# Mutations in a nanobody designed against an Allomuricauda maritima protein

The target was the extracellular endo-alpha-(1->5)-L-arabinanase C-terminal domain-containing protein of Allomuricauda maritima.

Target sequence: MYIEYMMRLYLAICKYLRALVQIRIYSKALIPLSIYFLLISCNSDEKQLIGKWKTLSIESERGNEIKDVDSDDYYQFNNDGTYMNSFQNSTYIGNWKLDKKSKKIELEYGLATFKGNYRLLQDSLFLELDKYILQRKDSVLGKILIKLEKN

Starting nanobody, numbered sequentially: QVQLVESGGGVVQTGDSLMLSCTVSGHTSKIALSGWFRQTPRKQREFVAAIFKIFGGTIYGNSVKGRFTVSRDNAKNMVYLRMNSLKPEDTAVYFCAVGNVVTPRLGSPEEYDYWGQGTQVTVSS

A model of the two together, with the target as the first chain:
Amino acid sequence: MYIEYMMRLYLAICKYLRALVQIRIYSKALIPLSIYFLLISCNSDEKQLIGKWKTLSIESERGNEIKDVDSDDYYQFNNDGTYMNSFQNSTYIGNWKLDKKSKKIELEYGLATFKGNYRLLQDSLFLELDKYILQRKDSVLGKILIKLEKN
Amino acid sequence: QVQLVESGGGVVQTGDSLMLSCTVSGHTSKIALSGWFRQTPRKQREFVAAIFKIFGGTIYGNSVKGRFTVSRDNAKNMVYLRMNSLKPEDTAVYFCAVGNVVTPRLGSPEEYDYWGQGTQVTVSS
Repeated sequence: MYIEYMMRLYLAICKYLRALVQIRIYSKALIPLSIYFLLISCNSDEKQLIGKWKTLSIESERGNEIKDVDSDDYYQFNNDGTYMNSFQNSTYIGNWKLDKKSKKIELEYGLATFKGNYRLLQDSLFLELDKYILQRKDSVLGKILIKLEKN
Repeated sequence: QVQLVESGGGVVQTGDSLMLSCTVSGHTSKIALSGWFRQTPRKQREFVAAIFKIFGGTIYGNSVKGRFTVSRDNAKNMVYLRMNSLKPEDTAVYFCAVGNVVTPRLGSPEEYDYWGQGTQVTVSS
């Protein structure tokens, strides 16, 4: 469809503009403000998400519980669609997906998939995940709120 | 090293409830996944249930979904399996298992690093 074609063209243009900046065509000159704004608008949520994020807090919306997090707890999101979560000396490995249009995220933990909302603000990431019990597929027990900070 | 000891097995009647316990000891700080499997003489080890350390997430095999509940007590290093509405088909040796890493294949026995010796559950008609 035309919309999908136009989006692919837009992403290709963004990739090209980034390449020009990398080659340092503008190495000794100020980048024009208009090009700078175009580059800012080219950043994808997936690209911003990729990397290591320190876990600051994990809260359950039900009961207002604050889960203990270790100072070494983190999430690592990889460009191949996998993630690693280190929590209280335990390791969790799974797949992640984003839907930028709806601001939704999916995290696989074993046979379970946790779905919810994400919000990126510079070096902060906020996750609001629905919690399900597999025996009650259409039941939501509550929400898990995770606050993260870019390393 | 991690050691697991199951208890609470026995002989019960169809429709009864039973609770199995698994005492986990040793170097438990890295345990991310605790699970229950069962085995009959004719079949390979069947996945029953598992619980994650993070978020308290639980997963059940299709044959026990809605009847069994897995839980843990972190202070006591205990893992539990509450079995309700027991059927003769639930007759098996039940094993507790733990793993240090959770992957998408946690229903597979290969994902678990440590195993108990098992406890017999027999459900009479």

Nothing was measured: all structures and effects on binding were computed.

## A32->M + I54->W

Binder A32 (CDR1) lay against target S90 and Y92, and binder I54 (CDR2) against target F87, Y92 and Y109. Both backbones hydrogen-bonded to Y92. The mutant was strongly disfavored by the calculation and could not be placed reliably. Either larger side chain may have crowded Y92.

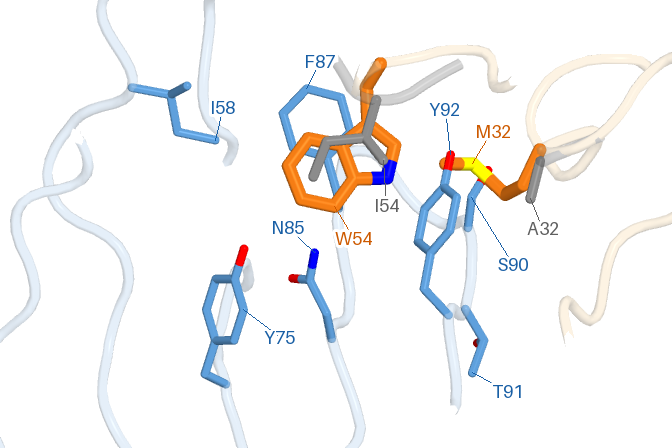
A32->M + I54->W overlaid on the parent's pose near target F87, S90 and Y92, with old side chains gray, new ones orange and target residues blue. Throughout, dashed lines are the polar contacts of just the one model drawn; the discussion ignores those that don't recur across predictions.

## L33->I + G57->R

Neither L33 (CDR1) nor G57 (CDR2) had a persistent contact with the target. Computed binding went up, and this mutant became the parent.

I33 still made no steady contact, whereas R57 rested on target F114 and hydrogen-bonded to the T113 backbone. Target Y109 also changed partners, from binder I54 and F55 to V102 and L106. Arginine's reach and polar tip plausibly explained the gain, although I33 could have contributed indirectly.

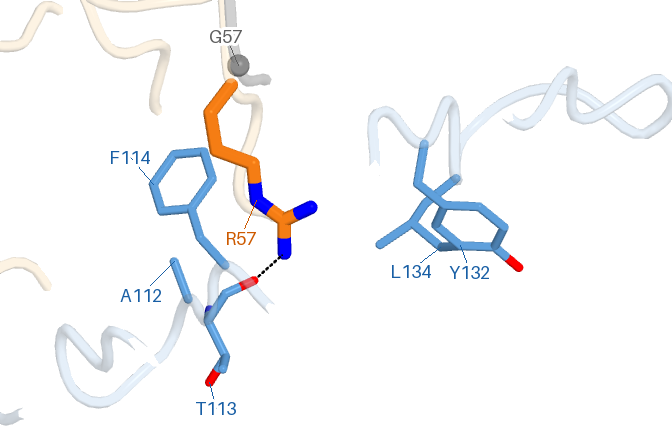
G57->R beside target T113 and F114.

## I54->L + G56->D

In the new parent, binder I54 touched target F87 and Y92, while G56 (CDR2) had no regular partner. The pair was predicted to be beneficial and was carried forward.

L54 kept those contacts and the backbone hydrogen bond to Y92, and also reached target F114. D56 formed no lasting contact. Branching one carbon farther out may have fitted leucine better among the three rings, but its effect was not isolated.

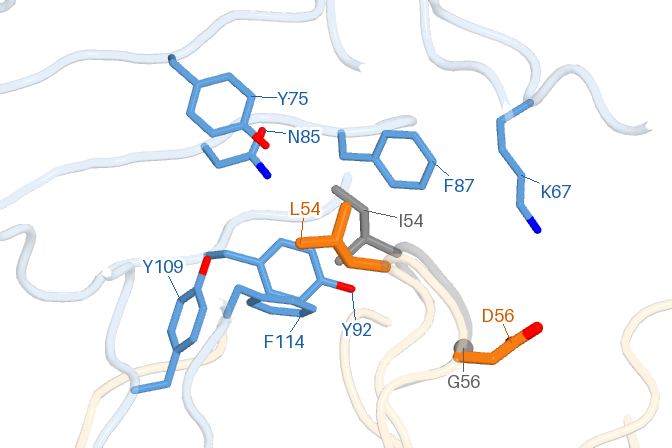
I54->L + G56->D near target K67, F87, Y92 and F114.

## K30->F + R57->I

Binder K30 (CDR1) hydrogen-bonded to target S90 through its backbone, and R57 now contacted only target F114. Computed binding fell sharply.

F30 retained the bond and added target N89, while I57 touched target Y109 and F114. However, binder F52 lost target A112 and F114, and framework F47 lost target L111. The added hydrophobic contacts apparently did not offset this disturbed packing or the removal of two positive charges.

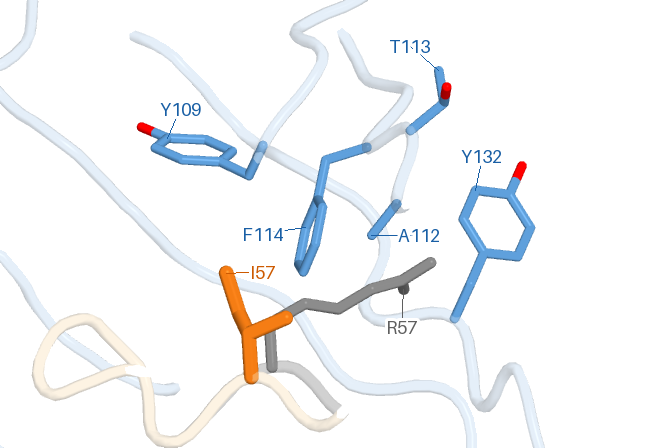
R57->I near target Y109 and F114.

## S29->G + T58->S

Binder S29 (CDR1) only grazed target Q88, N89 and S90, and T58 (CDR2) had no stable contact. The calculation strongly disfavored the mutant.

Neither position changed its contacts, but binder F52 lost target A112 and L54 lost target F114. Smaller residues may have loosened the loops, though the local contacts offered no explanation.

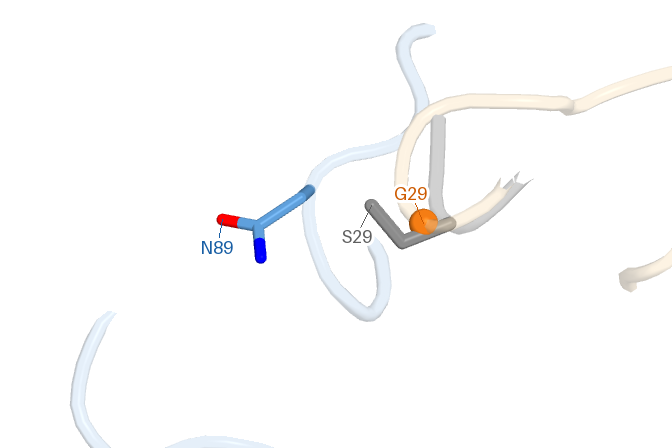
S29->G beside target N89.

## S29->L + F52->A

Unlike the peripheral S29, binder F52 (CDR2) nestled among target Y92, Y109, A112 and F114. Replacing both was predicted to be highly deleterious.

L29 remained marginal, A52 reached only Y109, and binder L54 lost F114. Removing the ring probably left a gap in the aromatic cluster.

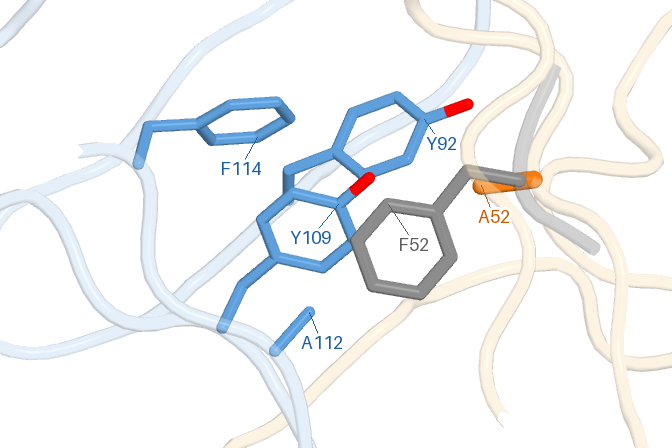
F52->A among target Y92, Y109, A112 and F114.

## S29->Y + F55->Y

Binder S29 skimmed the target's Q88 to S90 turn, while F55 (CDR2) occupied a hydrophobic pocket formed by target I58, F114, I144 and I146. Computed binding went down substantially.

Y55 kept the pocket contacts and hydrogen-bonded to target Y75. Y29 had no steady partner, and binder K30 and I31 lost their backbone bonds to target S90. Displacement of CDR1 or the cost of burying a hydroxyl may have outweighed the new bond.

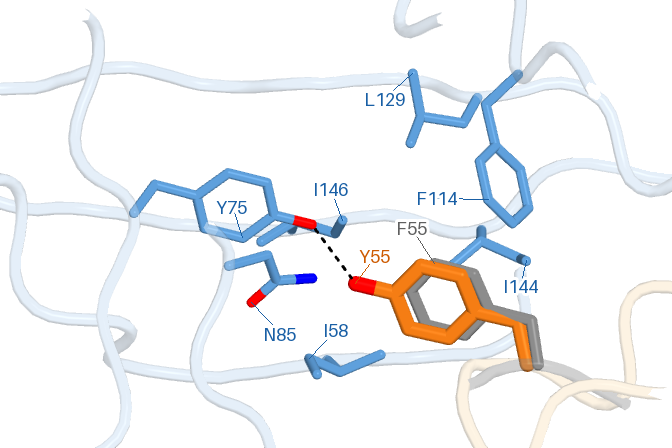
F55->Y near target I58, Y75, F114, I144 and I146.

## F52->A + P104->W

Binder F52 bridged target Y92, Y109, A112 and F114, whereas P104 (CDR3) lightly brushed target I93 to N95, Y109 and G110. This combination was heavily disfavored by the calculation.

A52 again kept only Y109, and W104 made little contact despite its size. Binder T103 gained a backbone hydrogen bond to G110, which seemingly could not compensate for the missing phenyl ring.

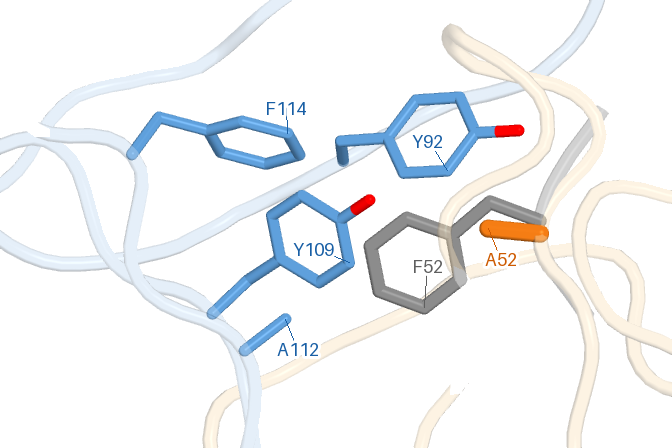
F52->A facing target Y92, Y109, A112 and F114.

## F55->Y + V102->T

Binder F55 sat in the hydrophobic pocket. V102 (CDR3) leaned on target Y92 and Y109 and paired, backbone to backbone, with target T91 and I93. The predicted effect was severely deleterious, and no dependable pose emerged. Both mutations put hydroxyls into nonpolar packing sites, which may have carried a desolvation cost.

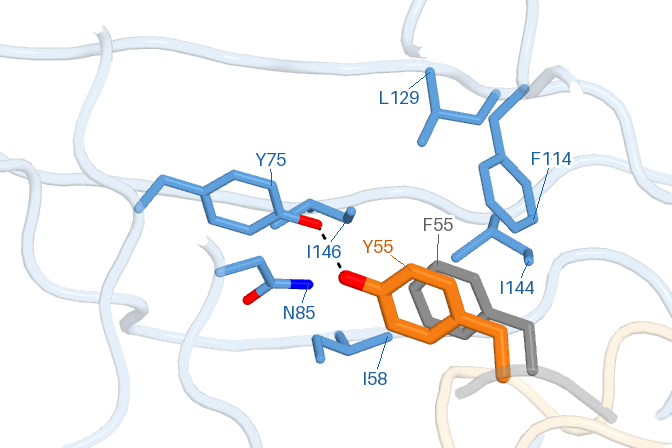
F55->Y near target I58, Y75 and F114.

## A32->L + L106->K

Binder A32 lay against target S90 and Y92, and L106 (CDR3) against target Y109 and L111. Computed binding dropped steeply, leaving the pose uncertain. Like methionine earlier, leucine may have been too large at 32, while lysine brought charge to a hydrophobic contact.

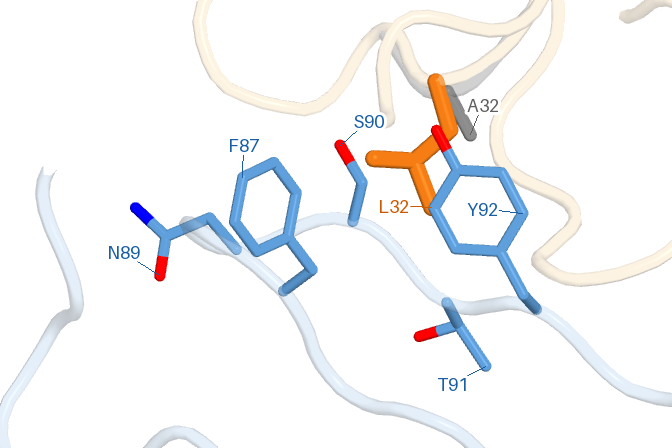
A32->L overlaid on the parent's pose beside target S90 and Y92.

## L54->I + P104->N

Binder L54 contacted target F87, Y92 and F114, and P104 sat at the interface's edge. The calculation disfavored this mutant by a wide margin.

The restored I54 traded F114 for target Y109, and N104 remained peripheral. Binder F52 lost target A112 and F114, and F47 lost target L111. This was consistent with a preference for leucine at 54, although losing proline's rigidity could also have mattered.

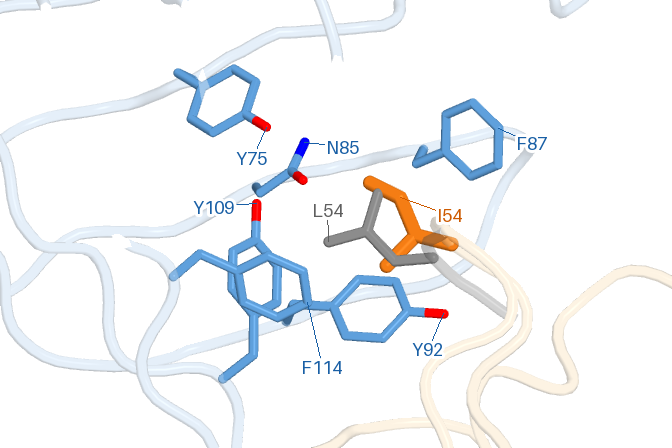
L54->I among target F87, Y92, Y109 and F114.

## K30->S + K53->I

Binder K30 made a backbone bond to target S90. K53 (CDR2) lay along target F87 and hydrogen-bonded to S90, the Q88 backbone and, through its own backbone, Y92. The pair was predicted to be very deleterious and yielded no reliable complex. Isoleucine lacks lysine's amino group, so lost side-chain hydrogen bonds were a likely contributor.

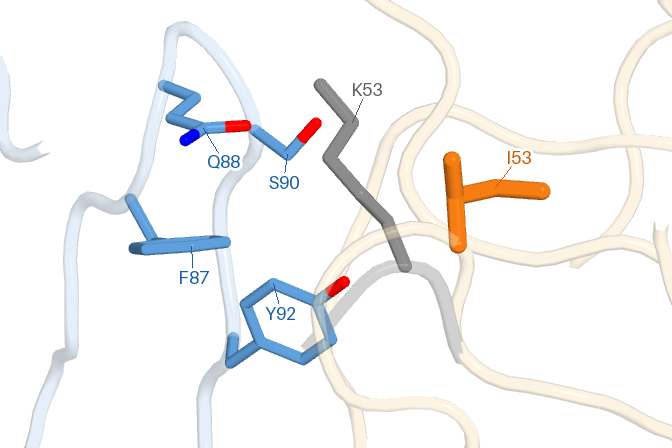
K53->I overlaid on the parent's pose near target F87, Q88, S90 and Y92.

## V101->F + P104->L

Binder V101 (CDR3) rested on target T91 and I93, while P104 made only glancing contacts. Computed binding went far down.

L104 settled against target G94, N95 and Y109, but F101 kept only T91. The ring may have fitted the strand surface poorly, or CDR3 may have depended on proline for its shape.

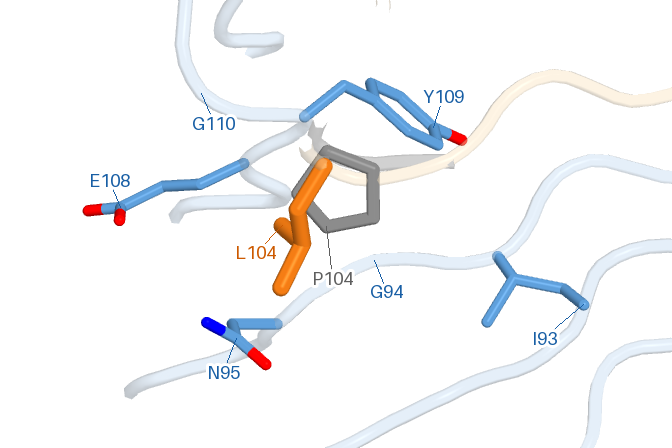
P104->L beside target G94, N95 and Y109.

## F55->M + V101->I

Binder F55 contacted target I58, F114, I144 and I146, and V101 covered target T91 and I93. Although both replacements were hydrophobic, the mutant was strongly disfavored by the calculation, with no well-defined pose. Flexible methionine may have replaced the flat ring poorly, or isoleucine may have crowded the strand.

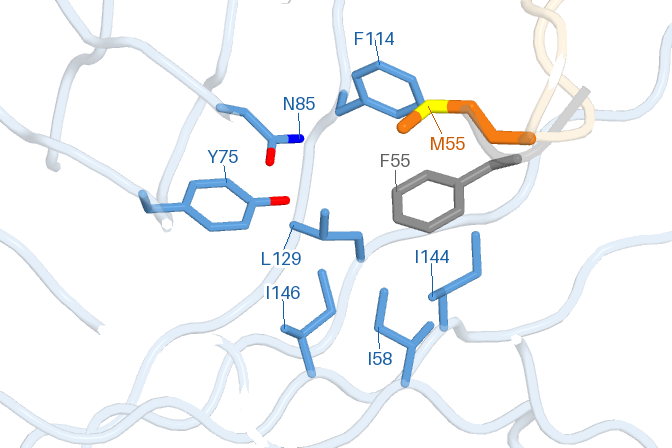
F55->M overlaid on the parent's pose near target I58, F114, I144 and I146.

## F52->L + L54->V

Binder F52 and L54 both touched target Y92 and F114 within the aromatic cluster. Shrinking them was predicted to be highly deleterious.

Both lost F114, and L52 also lost target A112. Binder D56 gained a salt bridge to target K67, but this apparently could not make up for the sparser packing.

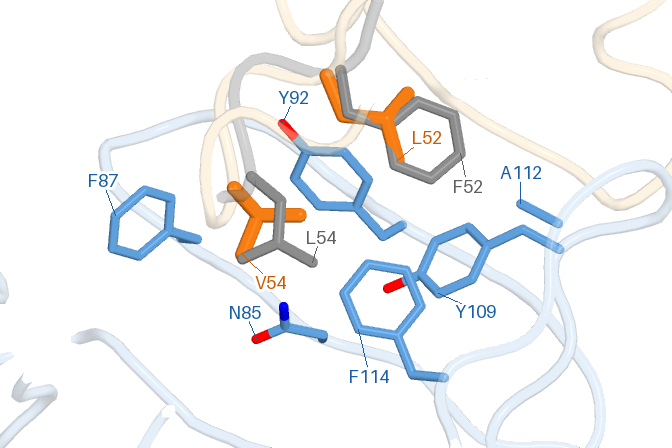
F52->L + L54->V near target F87, Y92, Y109 and F114.

## K53->N + V101->S

Binder K53 linked target F87, Q88, S90 and Y92, while V101 packed against target T91 and I93. Computed binding declined greatly, and the nanobody's placement became uncertain. Asparagine was probably too short to reproduce lysine's bonds, and serine offered little nonpolar surface to I93.

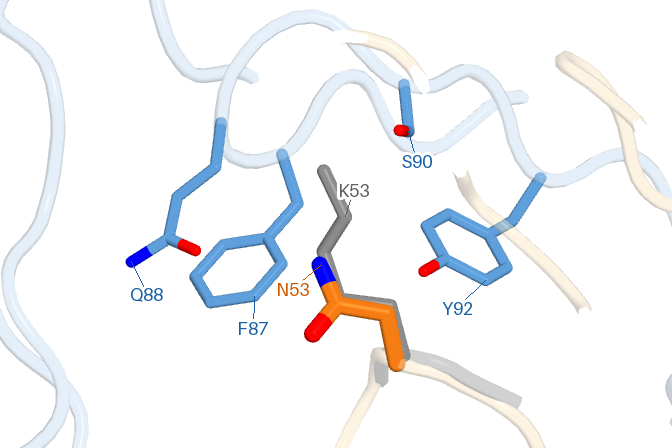
K53->N overlaid on the parent's pose near target F87, Q88 and S90.

## F52->W + R57->N

Binder F52 spanned target Y92, Y109, A112 and F114, and R57 also touched F114. The calculation weighed heavily against this mutant.

W52 retained only Y92, and N57 scarcely reached F114. Binder L54 lost F114, and target Y109 shifted from V102 and L106 to L54 and F55. The D56 salt bridge to target K67 reappeared. With the alanine and leucine mutants, this suggested that position 52 needed phenylalanine's particular size and shape.

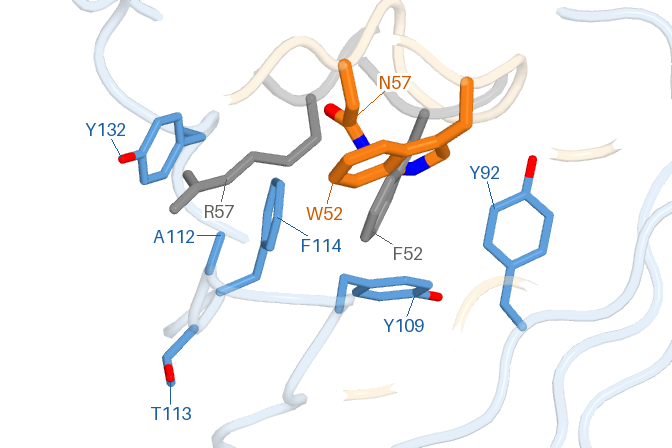
F52->W + R57->N near target Y92, Y109 and F114.

## F55->W + L106->R

Binder F55 occupied its pocket, and L106 contacted target Y109 and L111. The mutations were predicted to be strongly deleterious.

W55 kept its pocket partners and added target K67 and L129, but R106 lost Y109 and binder A32 lost its packing on target S90. The larger ring may have shifted the nanobody, or arginine, like lysine, may have suited the nonpolar patch poorly.

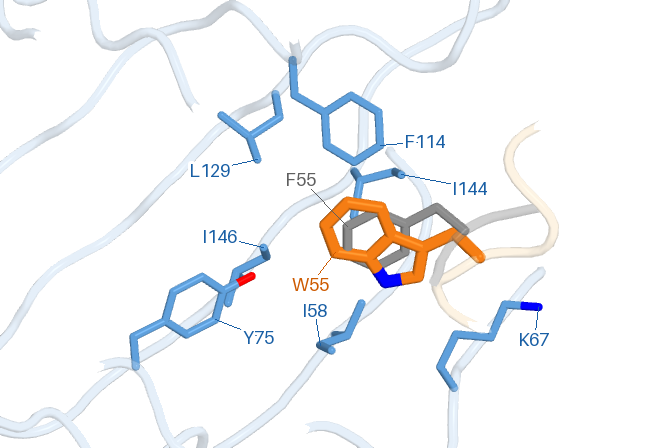
F55->W near target I58, K67, F114 and L129.

## The best design and what the predictions favored

The best design carried L33->I + I54->L + G56->D + G57->R. Its computed binding was far above that of the starting nanobody, and its interface was confidently modelled.

Final sequence: QVQLVESGGGVVQTGDSLMLSCTVSGHTSKIAISGWFRQTPRKQREFVAAIFKLFDRTIYGNSVKGRFTVSRDNAKNMVYLRMNSLKPEDTAVYFCAVGNVVTPRLGSPEEYDYWGQGTQVTVSS

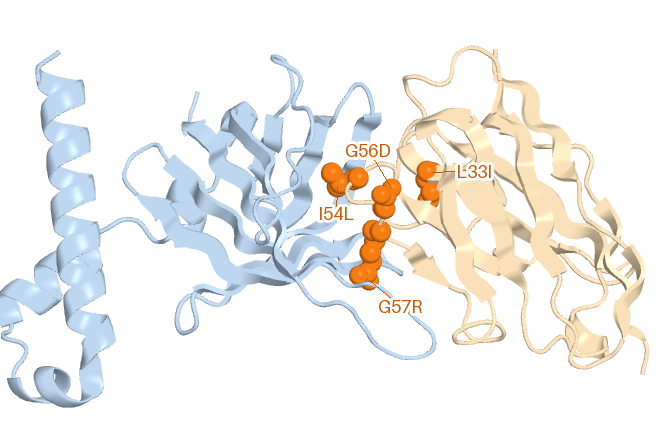
The final complex, with the target pale blue, the binder pale orange and side chains differing from the start as orange spheres.

Because mutations came in pairs, preferences at single positions remained inferences. The predictions favored backbone hydrogen bonds to the target's S90 to I93 strand from binder residues 30 to 32, 53, 54 and 102. Around these, they favored a small alanine at 32, a long hydrogen-bonding lysine at 53, and compact valines at 101 and 102.

The target's hydrophobic face was best matched by phenylalanine at 52 and leucine at 54 against its aromatic rings, and phenylalanine at 55 in the I58, F114, I144 and I146 pocket. Arginine at 57 lay on target F114, while binder F47, I59 and L106 covered target L111.

The predictions argued against enlarging 32, resizing 52, replacing F55, shortening K53 or R57, and putting polar groups at 101, 102 or 106. Mutants altering the lightly engaged S29 or P104 also fared poorly, and an added hydrogen bond or salt bridge did not rescue those that disturbed the central contacts.